# Design review: an antibody Fv against a bacterial FHA domain protein

The target is an FHA domain-containing protein from Planctomycetota, and the sequence here may be just one domain of it. The site covers a patch of β-strands and the loops around them.

Target: MARLILKSAVFAEGDIELSEFDLPVTLGRSHRADITINDLLLSRIHAKIGLGANGGFEIIDNESTNLTIVNNQDIDRVRLKTGDCILLGDTEIFVEIDAPEIDTHEKTTRELPLLNPREPVDPQ

Starting Fv: VH: QVQLVQSGAEVKKPGSSVKVSCKAFGGSINSYSISWVRQAPGQGLEWMGRIVPLYNFTNYAQKFQGRVTLIADKSTNTAYMELSSLRSEDTAVYYCAGFELKSQGRRLEIWGQGTMVTVSS VL: DIQMTQSPSSLSASVGDRVTITCRASQGINNRLAWYQQKPEKAPKSLIYAASTLQSGVPSRFSGSGSGTDFTLTISSLQPEDFATYYCQQSRRGPWTFGGGTKVEIK

Structure prediction before any mutation:
């Protein structure tokens, strides 16, 4: 089972580990968000993390005022990978994905919804 | 507060590489974002990239992608910048500079003293 | 890349003068702007971050304002130690680009 690990200096109790069974989760300034981040530049419910069509983790901007940035690009929806940096307001969140060894035999056997085609391109 | 102390001046030939060290005193580099900034003689400041040792994160300006490597050695509390395929245009003072991750201010609060790298034939 | 344009590139002023330096970003950067002071042959020194927050130990005659694309550094009463080059820097998006600098000289 794949696990998404969110790492940030603002997480007082250490890294946040999520599996597919924890999803979706919201991130925001409000205590109503599943992950509350005390940053005045965040919207109350700023972004959410869900499971994408191919079983990968993705982050989705929730019509935030200051936008969701992944690897220096504004995003609407993007698939997360190890080494990504998410910027919400002034808060940086670093991504690690612990995935089991993947069986590739299933990737050609059925139609699945595609990931958001606006995935960031960052030459930087 | 942490102090950053850099290695001494270097004279290099075109085509070679340089590795500048930046040692932290009074705190762990593991708690910092460390940027590298250069300044050619008589010119302004140019951001090259940064490393966040705690999260094994590096980010490079496109101009330097493929020529610059940022490294941290947690055991010696030292960050390094390696720049390869040197040209005369790389003659500059190279600074390490950074901020504590918990501070939430994205600015270069602490600076090393700078390292002059001269590239000449 | 976000381009940062500083004005003026240089200015001459007397001790006691009010000095204003501007910085313009090519796209919105919220308040992710810092100001630095650099004296000859010295490393830069942080003055202001988040557009208007004064770095610890920096005299209150320095102030910053602005958001979005237009930012200002003000020195309310210039002192002899304030003759230096000043740089703005954005940190909204990598690369964290600097402005071209403003040299403040003795009149």
């Amino acid at each position: 089972m794949a696990r998404l690990i969110l790492k940030s200096a603002v997480f007082a109790e250490g890294d946040i580990e999520l599996s597919e069974f924890d999803l979706p989760v919201t991130l925001g300034r409000s205590h109503r968000a599943d992950i509350t981040i005390n940053d005045l530049l965040l919207s109350r419910i700023h972004a959410k993390i869900g499971l994408g069509a191919n079983g990968g983790f993705e982050i989705i901007d929730n019509e935030s005022t200051n936008l969701t940035i992944v690897n220096n690009q504004d995003i609407d929806r993007v698939r997360l990978k190890t080494g990504d940096c998410i910027l919400l307001g002034d808060t940086e969140i670093f991504v690690e994905i612990d995935a089991p060894e993947i069986d590739t035999h299933e990737k050609t056997t059925r139609e699945l919804p595609l990931l958001n085609p606006r995935e960031p391109v960052d030459p930087q | 507060q942490v102090q950053l102390v850099q290695s001494g001046a270097e004279v290099k030939k075109p085509g070679s590489s340089v590795k500048v060290s930046c040692k932290a005193f009074g705190g762990s580099i593991n708690s910092y974002s460390i940027s590298w900034v250069r300044q050619a003689p008589g010119q302004g400041l140019e951001w090259m990239g940064r490393i966040v040792p705690l999260y094994n994160f590096t980010n490079y300006a496109q101009k330097f992608q493929g020529r610059v490597t940022l490294i941290a050695d947690k055991s010696t509390n030292t960050a390094y910048m390696e720049l390869s395929s040197l040209r005369s245009e790389d003659t500059a003072v190279y600074y390490c500079a950074g901020f504590e991750l918990k501070s939430q201010g994205r600015r270069l609060e602490i600076w090393g003293q700078g390292t002059m790298v001269t590239v000449s034939s | 890349d976000i381009q940062m344009t500083q004005s003026p590139s240089s200015l001459s002023a007397s001790v006691g003068d009010r000095v204003t330096i501007t910085c313009r970003a090519s796209q919105g950067i919220n308040n992710r702007l810092a100001w630095y002071q650099q004296k000859p042959e010295k490393a830069p020194k942080s003055l202001i971050y988040a557009a208007s927050t004064l770095q610890s130990g920096v005299p209150s005659r320095f102030s910053g304002s602005g958001s979005g694309t237009d930012f200002t550094l003000t020195i309310s009463s210039l002192q002899p130690e304030d003759f230096a080059t000043y740089y703005c820097q954005q940190s909204r998006r990598g690369p964290w680009t600097f402005g071209g600098g403003t040299k403040v000289e003795i009149k």

Nothing has been measured in the laboratory: all structures and effects on binding are computed predictions. Binder residues are marked HC for the heavy chain or LC for the light chain, and numbering runs sequentially along each chain instead of following an antibody scheme. Each mutant is made from, and compared with, the running best, initially the starting Fv.

## The charged contacts and the F94 patch

The first mutant combines HC R106A, LC N31F and LC R93G. HC R106 rests on target L87 and forms a salt bridge with E92, LC N31 grazes target L41, and LC R93 pairs with target D74. Predicted binding is about unchanged. Both salt bridges go, but the Fv shifts, LC F31 settles against target L41, and HC Q104 reaches target V10 and T91. The new contacts may offset the lost ones.

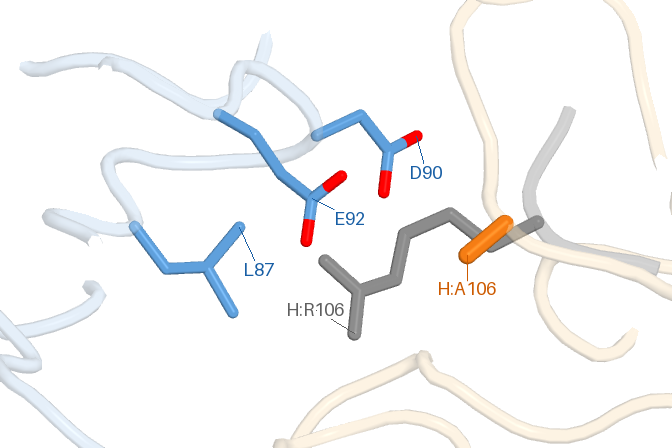
HC R106A is shown with the old side chain in gray, the new one in orange, and target L87, D90 and E92 in blue. The close-ups each come from a single predicted structure, whose polar contacts are dashed; the discussion ignores those that don't recur across predictions.

HC R50M, LC R93F and LC G94P come together next. The original residues form, respectively, a salt bridge with target E92, a salt bridge with D74 and a backbone hydrogen bond to N72. This mutant is expected to reduce affinity sharply. No reliable bound arrangement emerges, so contacts cannot explain the loss. Proline may constrain CDR-L3 unfavorably, but its effect cannot be separated from the others.

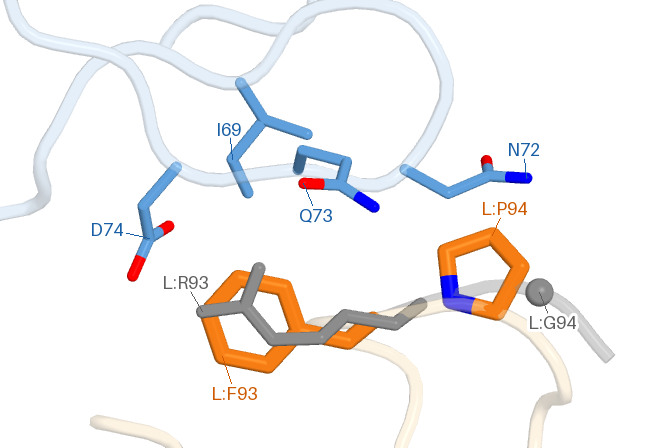
LC R93F and LC G94P appear with target I69, N72, Q73 and D74.

Another mutant pairs HC R50K with HC Y55L. HC R50 is a partner of target E92, while HC Y55 lies against target K7, S8 and F94 and hydrogen bonds to the A9 backbone. The pair is predicted to diminish binding greatly, and the Fv cannot be placed with confidence. Lysine keeps the charge whereas leucine gives up both ring and hydroxyl, making HC Y55L the likelier cause.

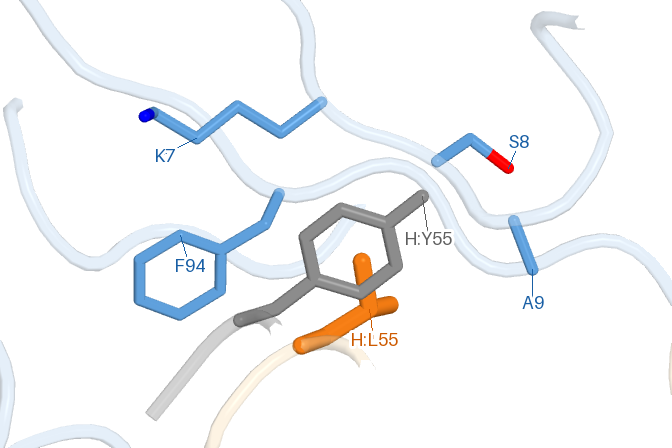
HC Y55L is drawn beside target K7, S8, A9 and F94.

LC R32F replaces an arginine that leans on target D90 and forms a salt bridge with it. Expected affinity stays about level. The phenylalanine lies across target L41, G89 and D90, suggesting that broader packing by a ring can stand in for the charge pair.

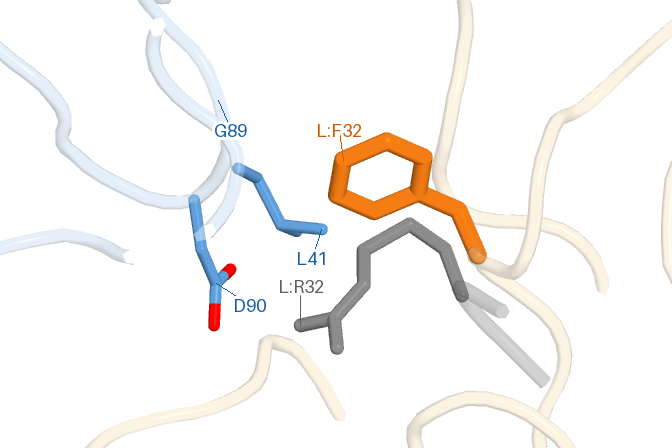
LC R32F is shown with target L41, G89 and D90.

HC Y55K, HC F57L and HC R106V alter the residues facing the target's strands. HC Y55 meets target K7 through A9 and F94, HC F57 covers C85 and F94, and HC R106 engages L87 and E92. Together the substitutions are expected to reduce affinity severely. There is no dependable complex to inspect, though stripping aromatic rings from around target F94 plausibly removes important packing.

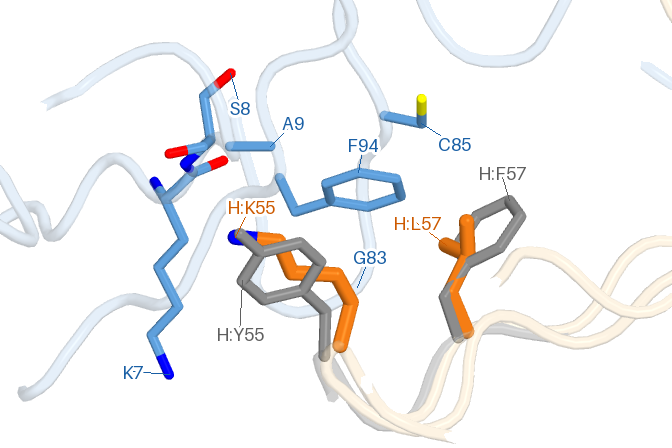
HC Y55K and HC F57L, laid onto the earlier design's pose, appear with target K7, S8, A9, C85 and F94.

## The light-chain edge and the surroundings of E92

LC N30T changes an asparagine that hydrogen bonds to target N66. The substitution is predicted to leave binding much as it is. Threonine only brushes N66, so the bond seems to be worth little, as is common where water can take a partner's place.

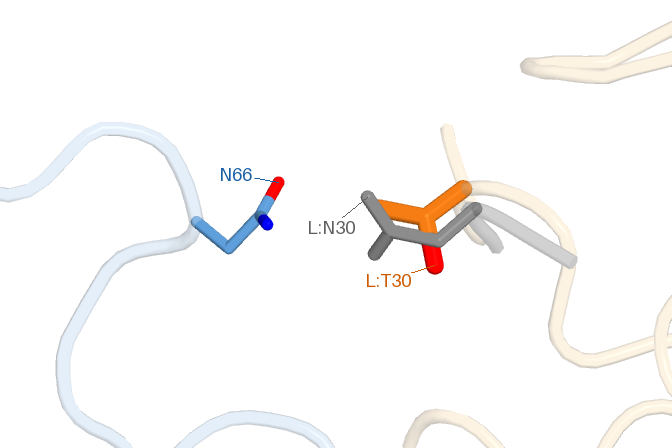
LC N30T is drawn next to target N66.

LC G94I adds a branched side chain where glycine contacts target N72 through a backbone hydrogen bond. It is expected to enhance affinity, and this mutant becomes the running best. Isoleucine keeps the bond and also presses against N72. The added packing probably explains the gain, even though HC Y55 loses its contact with target S8 and its bond to the A9 backbone.

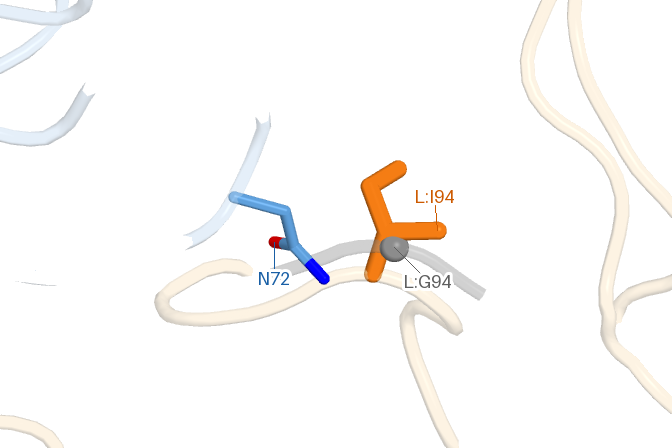
LC G94I is shown beside target N72.

The next mutant carries HC R50D, HC F99K and LC R32Y. In the running best, HC R50 pairs with target E92, HC F99 has no lasting target contact, and LC R32 now sits on target G89 and bonds to its backbone. The combination is predicted to boost binding, and all three substitutions are carried forward. LC Y32 keeps the G89 contacts and adds target L41, while neither HC D50 nor HC K99 steadily touches the target. Elsewhere, HC Y55 regains target S8 and bonds to its backbone, and HC Q104 bonds to target D39. No single substitution can take the credit, but the HC R50 salt bridge appears dispensable.

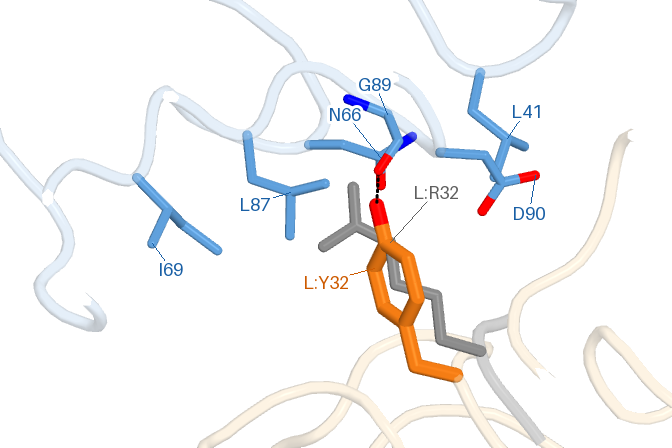
LC R32Y appears among target L41, N66, I69, L87, G89 and D90.

LC N31D and LC I94Y replace a residue that skims target L41 and one that holds target N72 by packing and a backbone bond. Little change in affinity is expected, and neither is kept. LC D31 makes no steady contact, LC Y94 retains the N72 contacts and adds a hydrogen bond to target E92, and HC Q104 picks up target L40. Covering N72 may be what matters at LC 94, with either side chain sufficient.

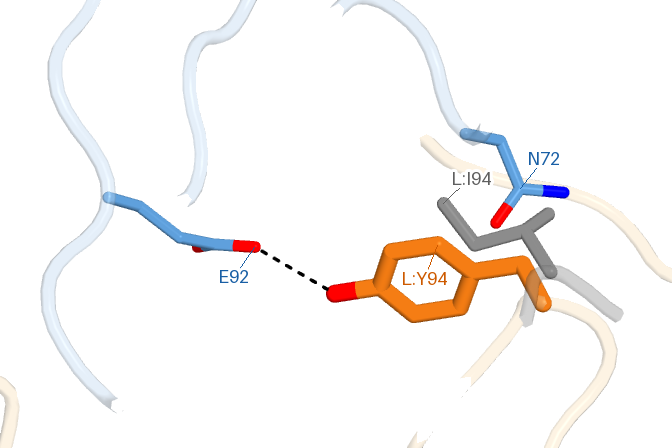
LC I94Y is drawn with target N72 and E92.

## The strand face under CDR-H2 and CDR-H3

HC Y55L, now on its own, replaces the tyrosine that lies against target K7, S8 and F94 and bonds to the backbone of S8 and A9. It is predicted to diminish binding greatly. Leucine retains only F94, while HC V52 loses that same residue and HC Q104 loses a bond to target D90. Tyrosine's reach and hydroxyl probably anchor this side of the interface, and their loss could account for the earlier result alongside HC R50K.

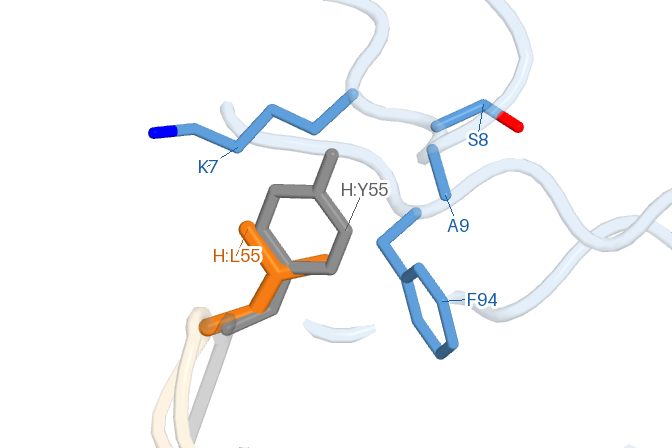
HC Y55L is shown against target K7, S8, A9 and F94.

HC R106K is paired with the reversion LC Y32R. HC R106 lies along target L87 and D90 while bridging to E92, and LC Y32 covers target L41 and G89, bonding to the G89 backbone. These substitutions are expected to reduce affinity by a wide margin. HC K106 keeps the salt bridge without the packing, and LC R32 makes only glancing contact. The Fv shifts, and LC N30 and LC R92 lose their bonds to target N66. Positive charge alone seems insufficient here, though each substitution's share is unknown.

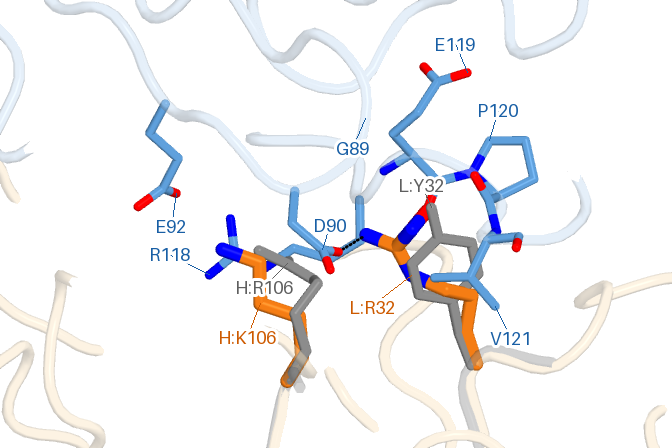
LC Y32R and HC R106K, with the old binder laid onto the new pose, appear near target G89, D90, E92 and R118 through V121.

HC F57Y adds a hydroxyl to the ring over target C85 and F94, and the accompanying HC E100N neutralizes a residue with no stable target contact. The mutant is predicted to boost binding and takes over as the running best. HC Y57 covers the same residues, HC N100 still has no steady partner, and HC Q104 gains target L40. These contacts do not clearly explain the gain, though losing a negative charge may help against an acidic site.

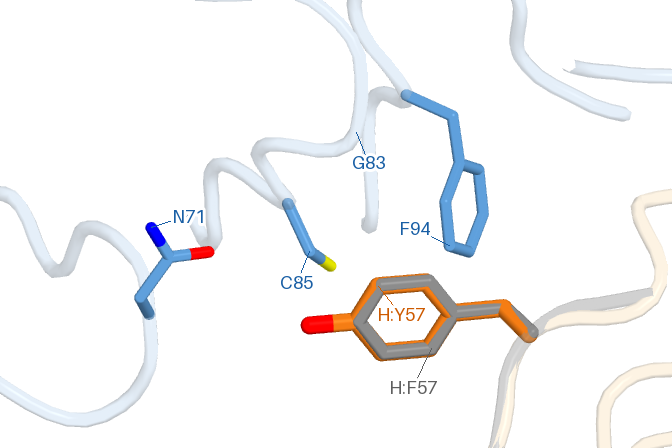
HC F57Y, with the old binder laid onto the new pose, is shown with target N71, G83, C85 and F94.

HC Y55R, HC K102Q and LC R92Y span both chains. HC Y55 holds target K7 through A9 and F94, and HC K102 rests on A9. LC R92 bonds to the target's N66 backbone, touches I69 and pairs with D74. The set is expected to reduce affinity steeply, and it yields no trustworthy pose to interpret. The result fits a need for tyrosine at HC 55, although the other substitutions may contribute.

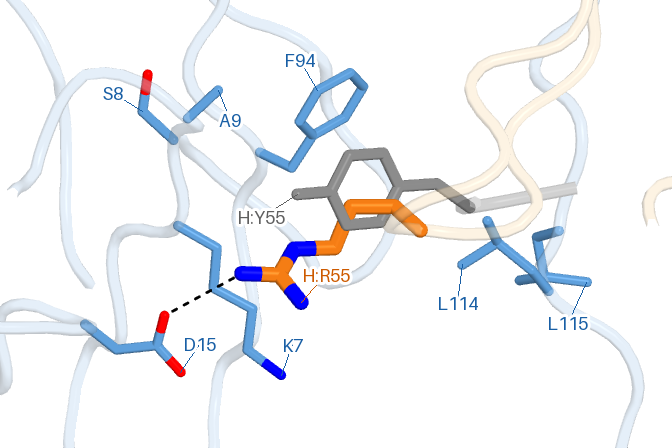
HC Y55R is drawn among target K7, S8, A9, D15, F94, L114 and L115.

The reversion HC D50R comes with HC V52I. The aspartate has no regular target partner, while the valine sits on target F94. This mutant is predicted to diminish binding. HC R50 recovers its salt bridge with target E92 and HC I52 stays on F94, but HC Q104 leaves target L40 and LC I94 stops packing against target N72. Either larger side chain might disturb the fit by more than the bridge repays.

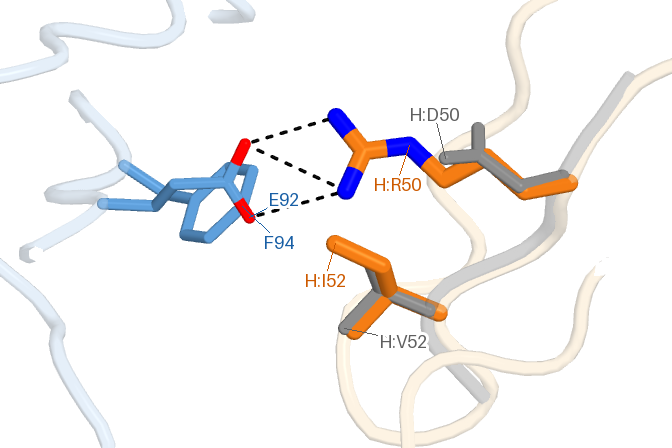
HC V52I and HC D50R appear with target E92 and F94.

## CDR-H3, CDR-L3 and the target's loops

HC R106L puts a nonpolar side chain in place of the arginine that contacts target L87 and D90 and pairs with E92. The substitution is expected to reduce affinity. Leucine preserves the packing but cannot form the salt bridge, and HC Q104 loses target L40. Arginine probably suits this pose because it supplies both packing and charge. The earlier alanine mutant may have escaped that need through its other substitutions and shifted pose.

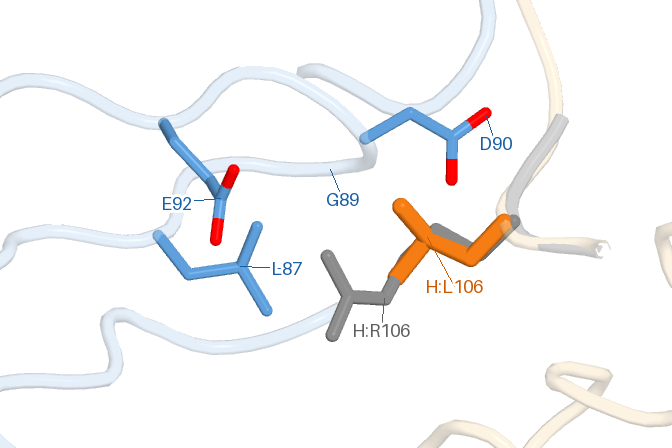
HC R106L is shown with target L87, G89, D90 and E92.

HC K102E reverses the charge of a residue resting on target A9. The reversal is predicted to diminish binding. Glutamate still touches A9, while HC Q104 again loses target L40. Since the local contact survives, repulsion from the generally acidic target is a plausible cause.

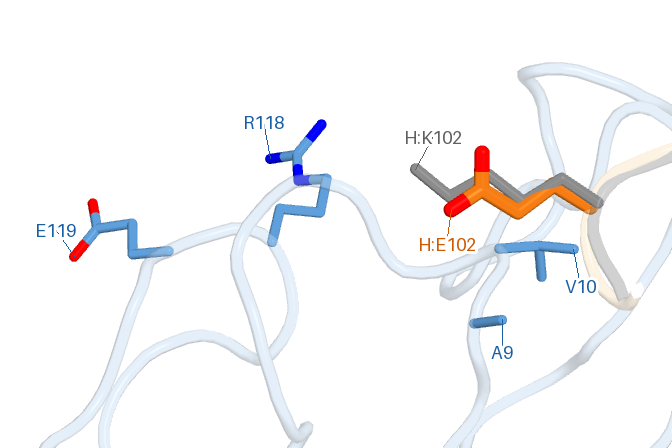
HC K102E is drawn near target A9, V10, R118 and E119.

HC E109D and LC R93D change a residue without steady target contact and an arginine that bonds to the target's N72 backbone and pairs with D74. Predicted binding holds roughly steady, so the running best stands. LC D93 lies against N72 without the salt bridge, and the Fv shifts. HC L54 gains target A9, HC Y57 trades target C85 for a bond to the G83 backbone, LC Y32 moves from target L41 to L87, and LC N30 loses its bond to target N66. These exchanges may roughly cancel.

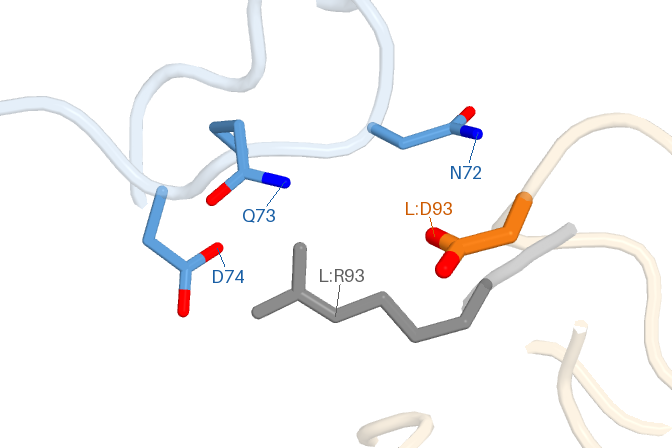
LC R93D appears beside target N72, Q73 and D74.

## The whole interface

The best design overall carries HC R50D, F57Y, F99K and E100N together with LC R32Y and G94I. These substitutions are expected to enhance affinity greatly over the starting Fv, and the interface is predicted with confidence.

Best design: VH: QVQLVQSGAEVKKPGSSVKVSCKAFGGSINSYSISWVRQAPGQGLEWMGDIVPLYNYTNYAQKFQGRVTLIADKSTNTAYMELSSLRSEDTAVYYCAGKNLKSQGRRLEIWGQGTMVTVSS VL: DIQMTQSPSSLSASVGDRVTITCRASQGINNYLAWYQQKPEKAPKSLIYAASTLQSGVPSRFSGSGSGTDFTLTISSLQPEDFATYYCQQSRRIPWTFGGGTKVEIK

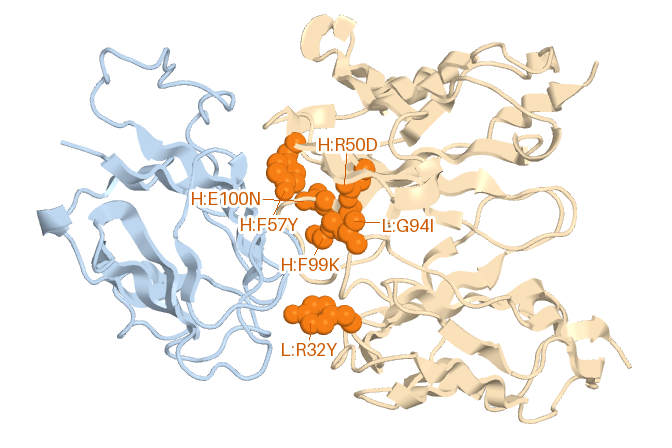
The whole final complex shows the target in pale blue, the binder in pale orange and the side chains that differ from the start as orange spheres.

The predictions favor a binder that covers the target's hydrophobic strand residues and hydrogen bonds to the neighboring loops. The clearest preference is for tyrosine at HC 55, which links target F94 to the backbone of S8 and A9. Valine at HC 52 and an aromatic ring at HC 57 complete that patch. In CDR-H3, arginine is favored at HC 106, where it covers target L87 and D90 while pairing with E92. HC Q104 adds polar contacts with target D39, L40 and D90, though it is never substituted.

On the light chain, the favored residues are a ring at LC 32 over target L41 and G89, and a substantial side chain such as isoleucine at LC 94 against target N72. LC 30, 31 and 93 look more tolerant, although the last two change only in combinations.

The predictions argue against replacing HC Y55, putting an acid at HC 102, or keeping only the packing of HC R106. Keeping only its charge also fares poorly, at least alongside LC Y32R. They give little support to adding salt bridges simply because the site is acidic: the best design does without the starting bridges at HC 50 and LC 32.